Interviewer: The target is the cytoplasmic chaperone TorD from Sphingomonas, possibly just one domain of it: MEQLSPTDALREAISRVGSQSAMGRLVGVTQAAVWGWLKLNKPLPAEHVLLVERETGIPKEVLRPDIYPDDSATPRASLEPAR

The starting antibody Fv, numbered sequentially along each chain, is: VH: QVQLQQSGAELVKPGASVKLSCKASGYTFTIYDIYWVKQRPGQGLEWIGEIDPNDDKTNFNEKFKSKATLTVDKSSSTAYMQLSSLTSEDSAVYYCTRGDYGAYWGQGTLVTVSA VL: DIQMTQSPASLSVSVGETVTITCRASENIDNYLAWYQQKQGKSPQLLVYAADELQDGVPSRFSGSGSGTQYSLKINSLQSEDFGSYYCQHFKSAPYTFGGGTKLEIK

Co-folded model of the target and the binder:
Amino acid sequence: MEQLSPTDALREAISRVGSQSAMGRLVGVTQAAVWGWLKLNKPLPAEHVLLVERETGIPKEVLRPDIYPDDSATPRASLEPAR
Amino acid sequence: QVQLQQSGAELVKPGASVKLSCKASGYTFTIYDIYWVKQRPGQGLEWIGEIDPNDDKTNFNEKFKSKATLTVDKSSSTAYMQLSSLTSEDSAVYYCTRGDYGAYWGQGTLVTVSA
Amino acid sequence: DIQMTQSPASLSVSVGETVTITCRASENIDNYLAWYQQKQGKSPQLLVYAADELQDGVPSRFSGSGSGTQYSLKINSLQSEDFGSYYCQHFKSAPYTFGGGTKLEIK
Repeated sequence: MEQLSPTDALREAISRVGSQSAMGRLVGVTQAAVWGWLKLNKPLPAEHVLLVERETGIPKEVLRPDIYPDDSATPRASLEPAR
Repeated sequence: QVQLQQSGAELVKPGASVKLSCKASGYTFTIYDIYWVKQRPGQGLEWIGEIDPNDDKTNFNEKFKSKATLTVDKSSSTAYMQLSSLTSEDSAVYYCTRGDYGAYWGQGTLVTVSA
Repeated sequence: DIQMTQSPASLSVSVGETVTITCRASENIDNYLAWYQQKQGKSPQLLVYAADELQDGVPSRFSGSGSGTQYSLKINSLQSEDFGSYYCQHFKSAPYTFGGGTKLEIK
């Protein structure tokens, strides 16, 4: 089973919204902030997870498994239907 | 090897317009904003505005909103800034830079406005 | 708009000294701050991003610190190649204003 790291899930989310600046507009930060998360190998901040799940279809359990643990049978964001 | 290659120096008359270019290479052009920055001789740096090449959305410093127009051409990976109604106050070096905390800067374009 | 107040405006220092440059933001900028060095006739170069992260290739004698509204760039054991101008810039919200700059002259 292939599992995206939280930072790779963030990269996929950015790809779906179109750009780092587009992600920034979605969650209310600047492109520099989004770039900084990726540069420092950080996951999406917790306060943005539910919004990004809704807008991108990437499950919250993939974006932040440390906050939203998933012991069910949905292991990969790459199989993501749009939500 | 990210590069931002800017167009050459401009000598222009008051009241004219000039269009400056910034050609990007070495990365996916649409992922990062392009910022434009002004520096008058012996002076500090001023942020003019930004454009997202993915969707053409812009933001401006209010001081420059009626002075500068920002566009991109995705097919050539080039950003443009047009400066209108030039005055001597517009004589400066203009830089393009990426929105990632300014990790990459163009070499600058000198604009000289002279009667 | 967020205003950045940078001090000092200029400094004359000797090689080997330690220098501290400060920027104060008019409101909290949540560590969304960069420091740049600009040599005469050249483009600015990023030294520090996110207030305290050293850009790749920048010597470890440079360091950034601060939080909230107060930020500093420190240069330990100043080298002759460190002269030039230094600027801060915030990235909290547009417009992304710069500090007024610090001219560092080597004596």

How does it sit?

Designer: It covers a largely helical patch. VH CDR-H1 and CDR-H2 meet target G18 through S21, with VH D52 and D55 forming salt bridges to target R25. CDR-H3 lies against target A32 and W35, while VL reaches target T30, A33, K39 and L40. All structures and binding effects here are computer predictions, not measurements.

Interviewer: What does VH K57I do? The CDR-H2 lysine rests against target R25, with their positive charges close together.

Designer: It is predicted to be neutral, so the baseline stays. Isoleucine keeps the R25 contact without the charge, which suggests the repulsion costs little.

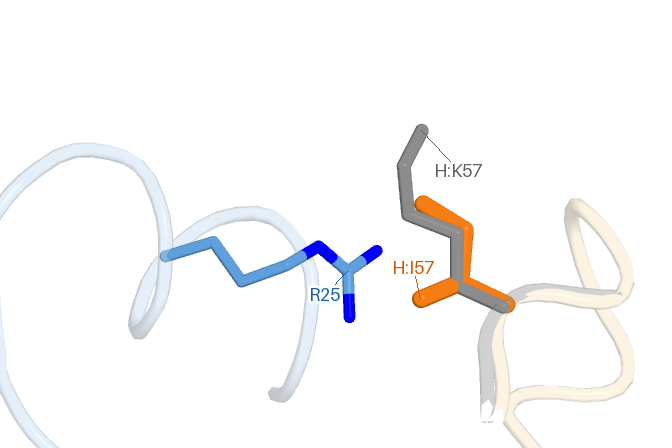
VH K57I beside target R25, with the old side chain gray, the new one orange and target residues blue. Dashes in these pictures mark polar contacts in a single prediction; the text counts only contacts that most of the models share.

Interviewer: And VH Y101R, replacing the CDR-H3 tyrosine that lies against target A32 and W35?

Designer: Computed binding goes down. Arginine still meets W35 but leaves A32, and other VH contacts with target S21, Q31 and W35 disappear. A flexible, charged side chain probably suits this nonpolar surface less than a flat ring does.

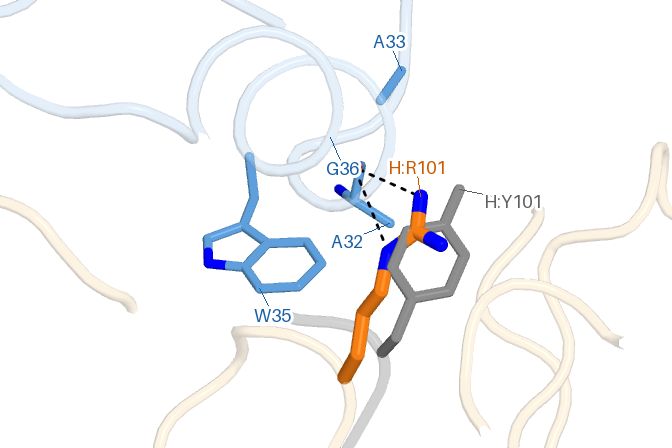
VH Y101R with target A32, A33, W35 and G36.

Interviewer: Suppose VH Y101V comes with VH D55A, changing both that tyrosine and a CDR-H2 aspartate paired with target R25.

Designer: That design is a much poorer predicted binder. Valine retains contact with target A32 and W35, but alanine only grazes R25. The lost salt bridge, the smaller nonpolar surface or both could be responsible.

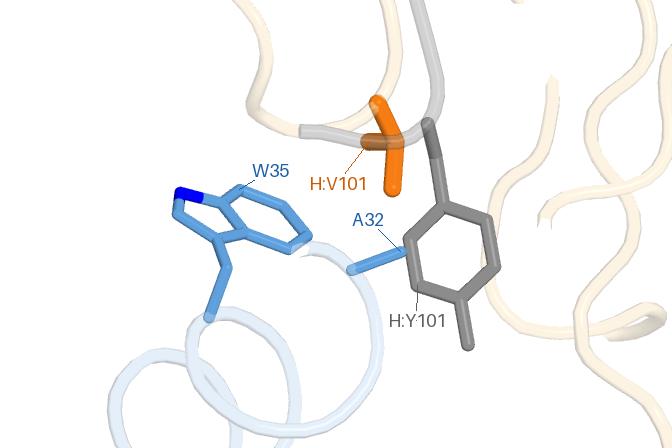
VH Y101V with target A32 and W35.

Interviewer: What about VH Y101K alone, at that same contact with target A32 and W35?

Designer: It is computed to be strongly unfavorable. The pose is too uncertain to describe contacts, though the outcome fits the idea that this spot prefers tyrosine to a positive charge.

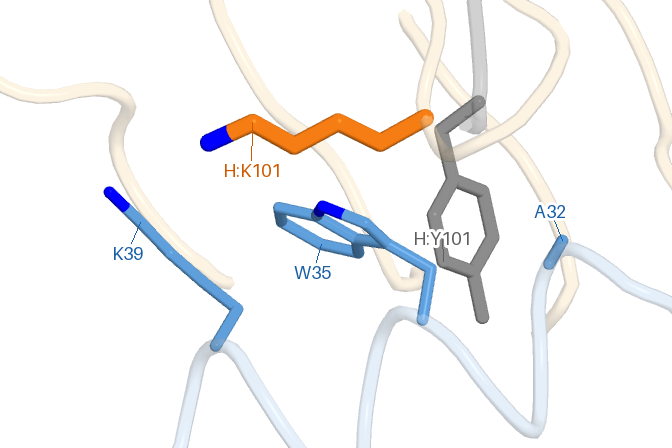
VH Y101K with target A32, W35 and K39.

Interviewer: Now take VH K57I with VL S93G. The lysine adjoins target R25, and the CDR-L3 serine brushes target T30.

Designer: The pair is expected to enhance affinity and becomes the baseline. Isoleucine lies against R25, and glycine still only brushes T30. Since VH K57I alone changes little, the glycine seems to matter, by itself or in combination. The contacts don't show why, though it may give the loop more freedom.

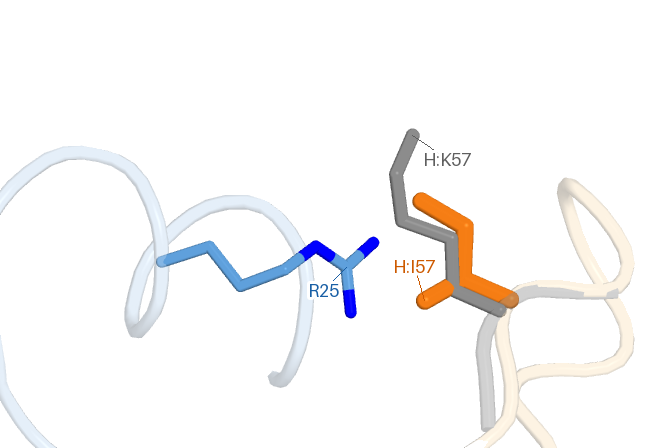
VH K57I with target R25.

Interviewer: How does VH I57M compare, replacing the isoleucine now against target R25?

Designer: Computed binding is essentially unchanged, and isoleucine stays. Methionine makes the same contact, so the position seems to accept either a branched or an unbranched nonpolar side chain.

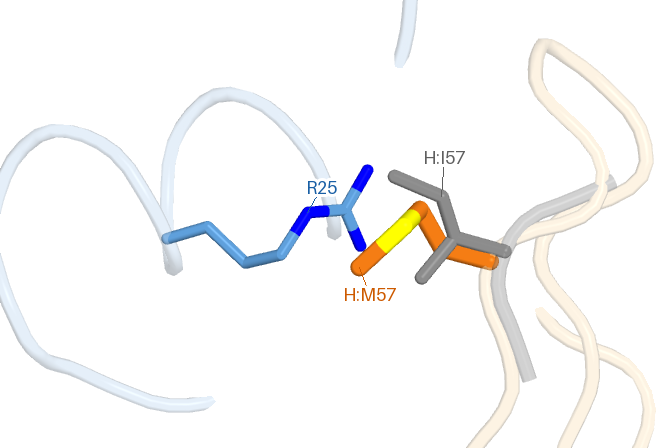
VH I57M with target R25.

Interviewer: VH D100 in CDR-H3 touches target W35. What happens with VH D100Y?

Designer: It is predicted to be deleterious. Tyrosine leaves W35 for target A32 and Q31, hydrogen bonding to the latter. Meanwhile, VH D33 loses its Q31 bond, and CDR-H2 loses some contact with target S19 and S21. The larger ring may shift the fit at a cost its new contacts cannot repay.

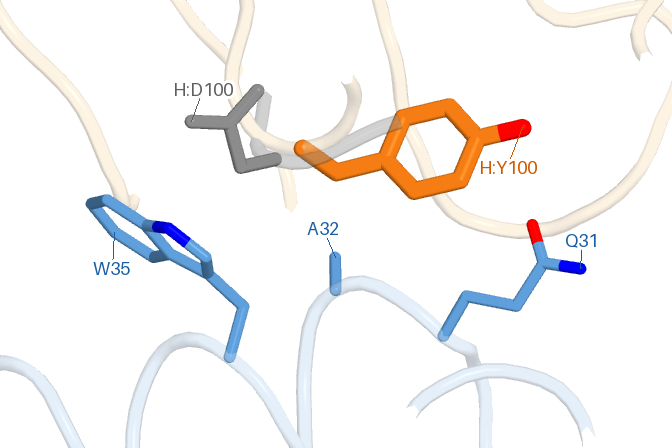
VH D100Y with target Q31, A32 and W35.

Interviewer: Consider VH D52H in CDR-H2. The aspartate hydrogen bonds to target S19, touches S21 and forms a salt bridge with R25.

Designer: That is expected to reduce affinity. Histidine still touches S21 and hydrogen bonds to R25, but the S19 bond and the charge pairing are gone. A mostly neutral ring is probably a poor stand-in for a carboxylate serving both partners.

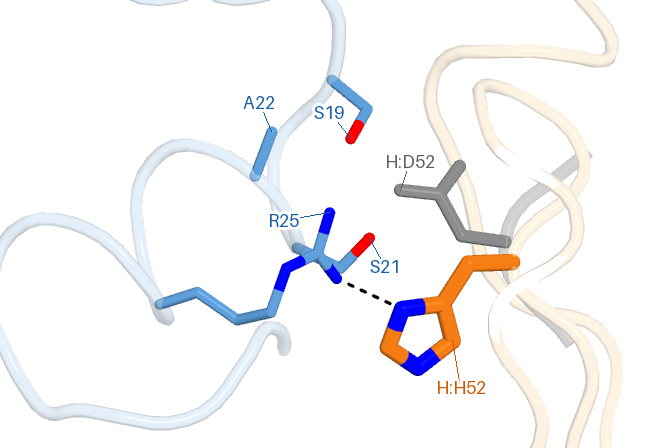
VH D52H with target S19, S21, A22 and R25.

Interviewer: What about VH I31S with VL F91M? The CDR-H1 isoleucine rests on target Q20 with a bond between their backbones. The CDR-L3 phenylalanine touches target A32 and bonds to T30 through a backbone hydrogen bond.

Designer: Together they are computed to be unfavorable. Methionine preserves both contacts, whereas serine only skims target S19 and Q20, and VH Y32 also leaves Q20. A looser hold on Q20 is a plausible cause, but neither substitution is isolated.

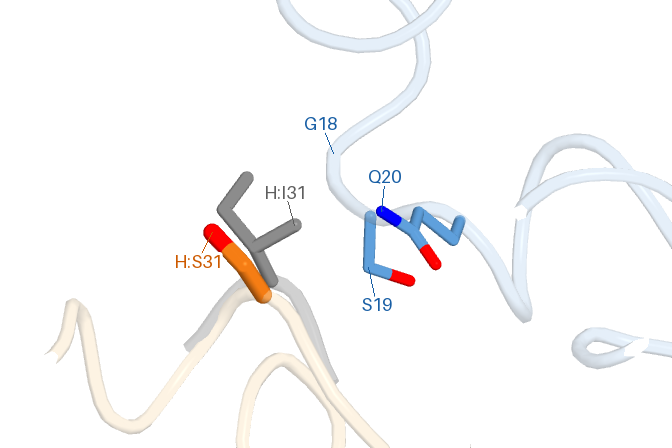
VH I31S with target G18, S19 and Q20.

Interviewer: And VH I57T with VH Y101W, changing the contact with target R25 and the ring against target A32 and W35?

Designer: Computed binding drops sharply. Threonine still meets R25, while tryptophan keeps both partners and adds a hydrogen bond to the A32 backbone. The contacts don't explain the drop. The larger ring may fit poorly, but the threonine could contribute too.

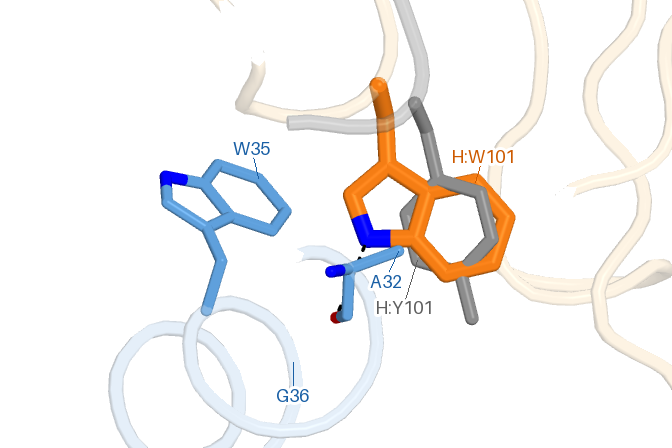
VH Y101W with target A32, W35 and G36.

Interviewer: VL Y49 is a framework residue lying against target W35 and K39. How does VL Y49P fare?

Designer: It gives a poorer predicted binder. Proline reaches only W35, VL D56 loses its salt bridge with K39, and VL E53 leaves target L40. Losing the ring and constraining the backbone may unsettle neighboring CDR-L2.

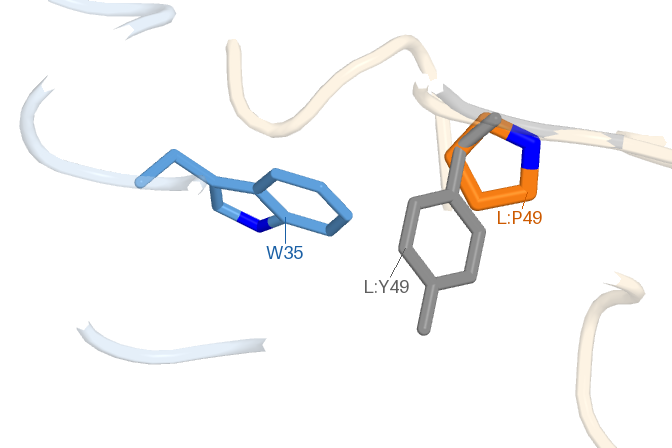
VL Y49P with target W35, the old binder overlaid on the new pose.

Interviewer: What of VH G99S? This CDR-H3 glycine makes only glancing contact with target Q31 and A32.

Designer: It is predicted to be beneficial and joins the baseline. Serine hydrogen bonds to Q31 through both side-chain and backbone interactions, and VL Y32 gains contact with target T30 and A32. Some contacts go, including the VH D33 bond to Q31. A small hydroxyl side chain likely suits the glutamine's amide without crowding it.

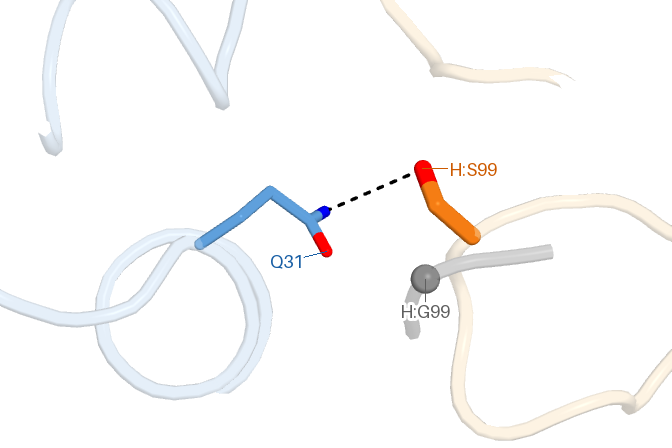
VH G99S with target Q31.

Interviewer: Then VL F91L, where the phenylalanine's contact is now a backbone hydrogen bond with target T30?

Designer: The predicted effect is neutral, so phenylalanine stays. Leucine keeps the bond, which apparently does not need an aromatic side chain.

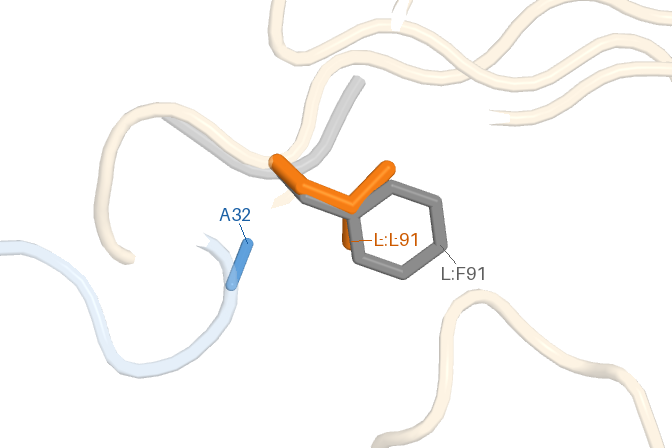
VL F91L with target A32.

Interviewer: Take VH Y32N with VL Y96T. The CDR-H1 tyrosine lies against target Q20 and W35, while the CDR-L3 tyrosine just grazes target T30.

Designer: This design is expected to reduce affinity substantially. Asparagine makes only faint contact with target Q20, Q31 and W35, and threonine has no consistent partner. The VH S99 backbone bond to Q31 also goes. Losing either ring could matter, including through its support of nearby loops.

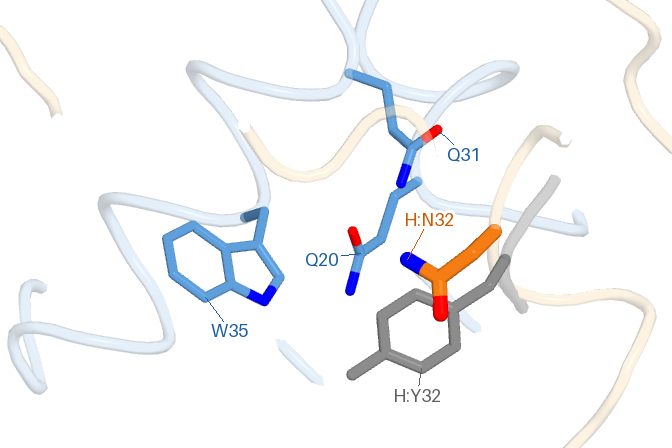
VH Y32N with target Q20, Q31 and W35.

Interviewer: What does VH Y32E do alone, replacing that ring against target Q20 and W35?

Designer: Computed binding falls. Glutamate keeps Q20 and hydrogen bonds to target Q31, but loses W35, and VH S99 no longer bonds to Q31. The tyrosine probably both covers W35 and helps keep the serine and glutamine aligned.

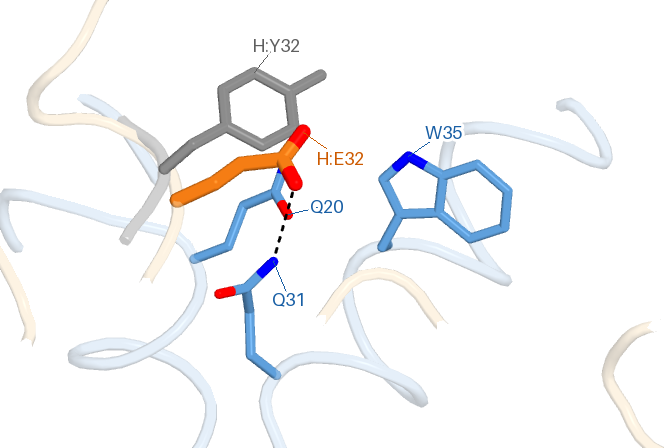
VH Y32E with target Q20, Q31 and W35.

Interviewer: And VH Y32A with VH I57Q, changing the same Q20 and W35 contact along with the one at target R25?

Designer: The combination is predicted to be strongly deleterious. The new glutamine still meets R25, but alanine merely brushes target Q31, and the VH S99 bonds vanish. That is consistent with a need for the tyrosine, although a cost from VH I57Q cannot be excluded.

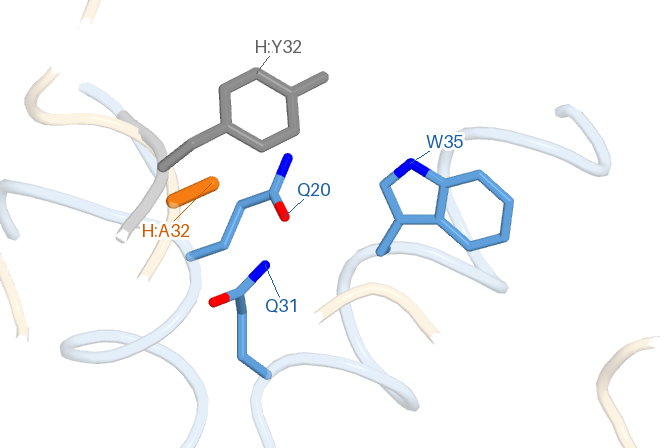
VH Y32A with target Q20, Q31 and W35.

Interviewer: Which design comes out best overall?

Designer: The one carrying VH K57I, VH G99S and VL S93G. It is a far better predicted binder than the start, with a confidently modelled interface. Its sequence is: VH: QVQLQQSGAELVKPGASVKLSCKASGYTFTIYDIYWVKQRPGQGLEWIGEIDPNDDITNFNEKFKSKATLTVDKSSSTAYMQLSSLTSEDSAVYYCTRSDYGAYWGQGTLVTVSA VL: DIQMTQSPASLSVSVGETVTITCRASENIDNYLAWYQQKQGKSPQLLVYAADELQDGVPSRFSGSGSGTQYSLKINSLQSEDFGSYYCQHFKGAPYTFGGGTKLEIK

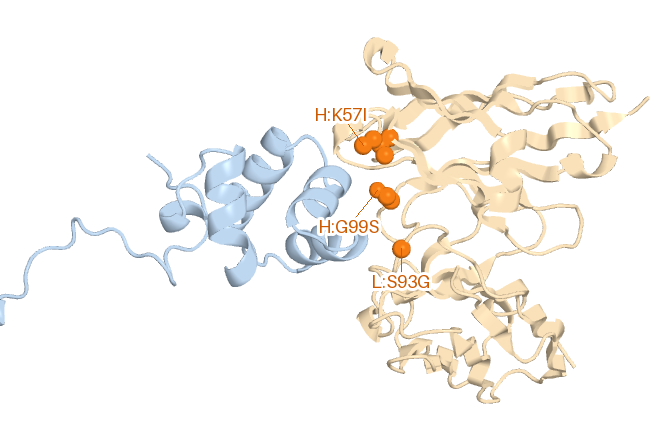
The whole final complex, with the target pale blue, the binder pale orange and side chains that differ from the start as orange spheres.

Interviewer: So what does this target want from a binder?

Designer: The predictions favor tyrosines around target W35: VH Y32 reaching across to Q20, VH Y101 covering A32, and VL Y49 extending to K39. They favor a small hydrogen-bonding serine at VH 99 for target Q31, and aspartate at VH 52 for target S19 and R25. The salt bridges from VH D55 to R25 and VL D56 to K39 look worth keeping, as does VH I31 against Q20, though none is tested alone.

There is latitude at VH 57, which takes isoleucine or methionine, and at VL 91, which takes phenylalanine or leucine. Glycine at VL 93 is favored alongside VH I57. The changes to avoid are a positive charge at VH 101, glutamate at VH 32, a bulky tyrosine at VH 100, histidine at VH 52 and proline at VL 49. A new hydrogen bond does not guarantee better predicted binding, especially when it displaces existing contacts.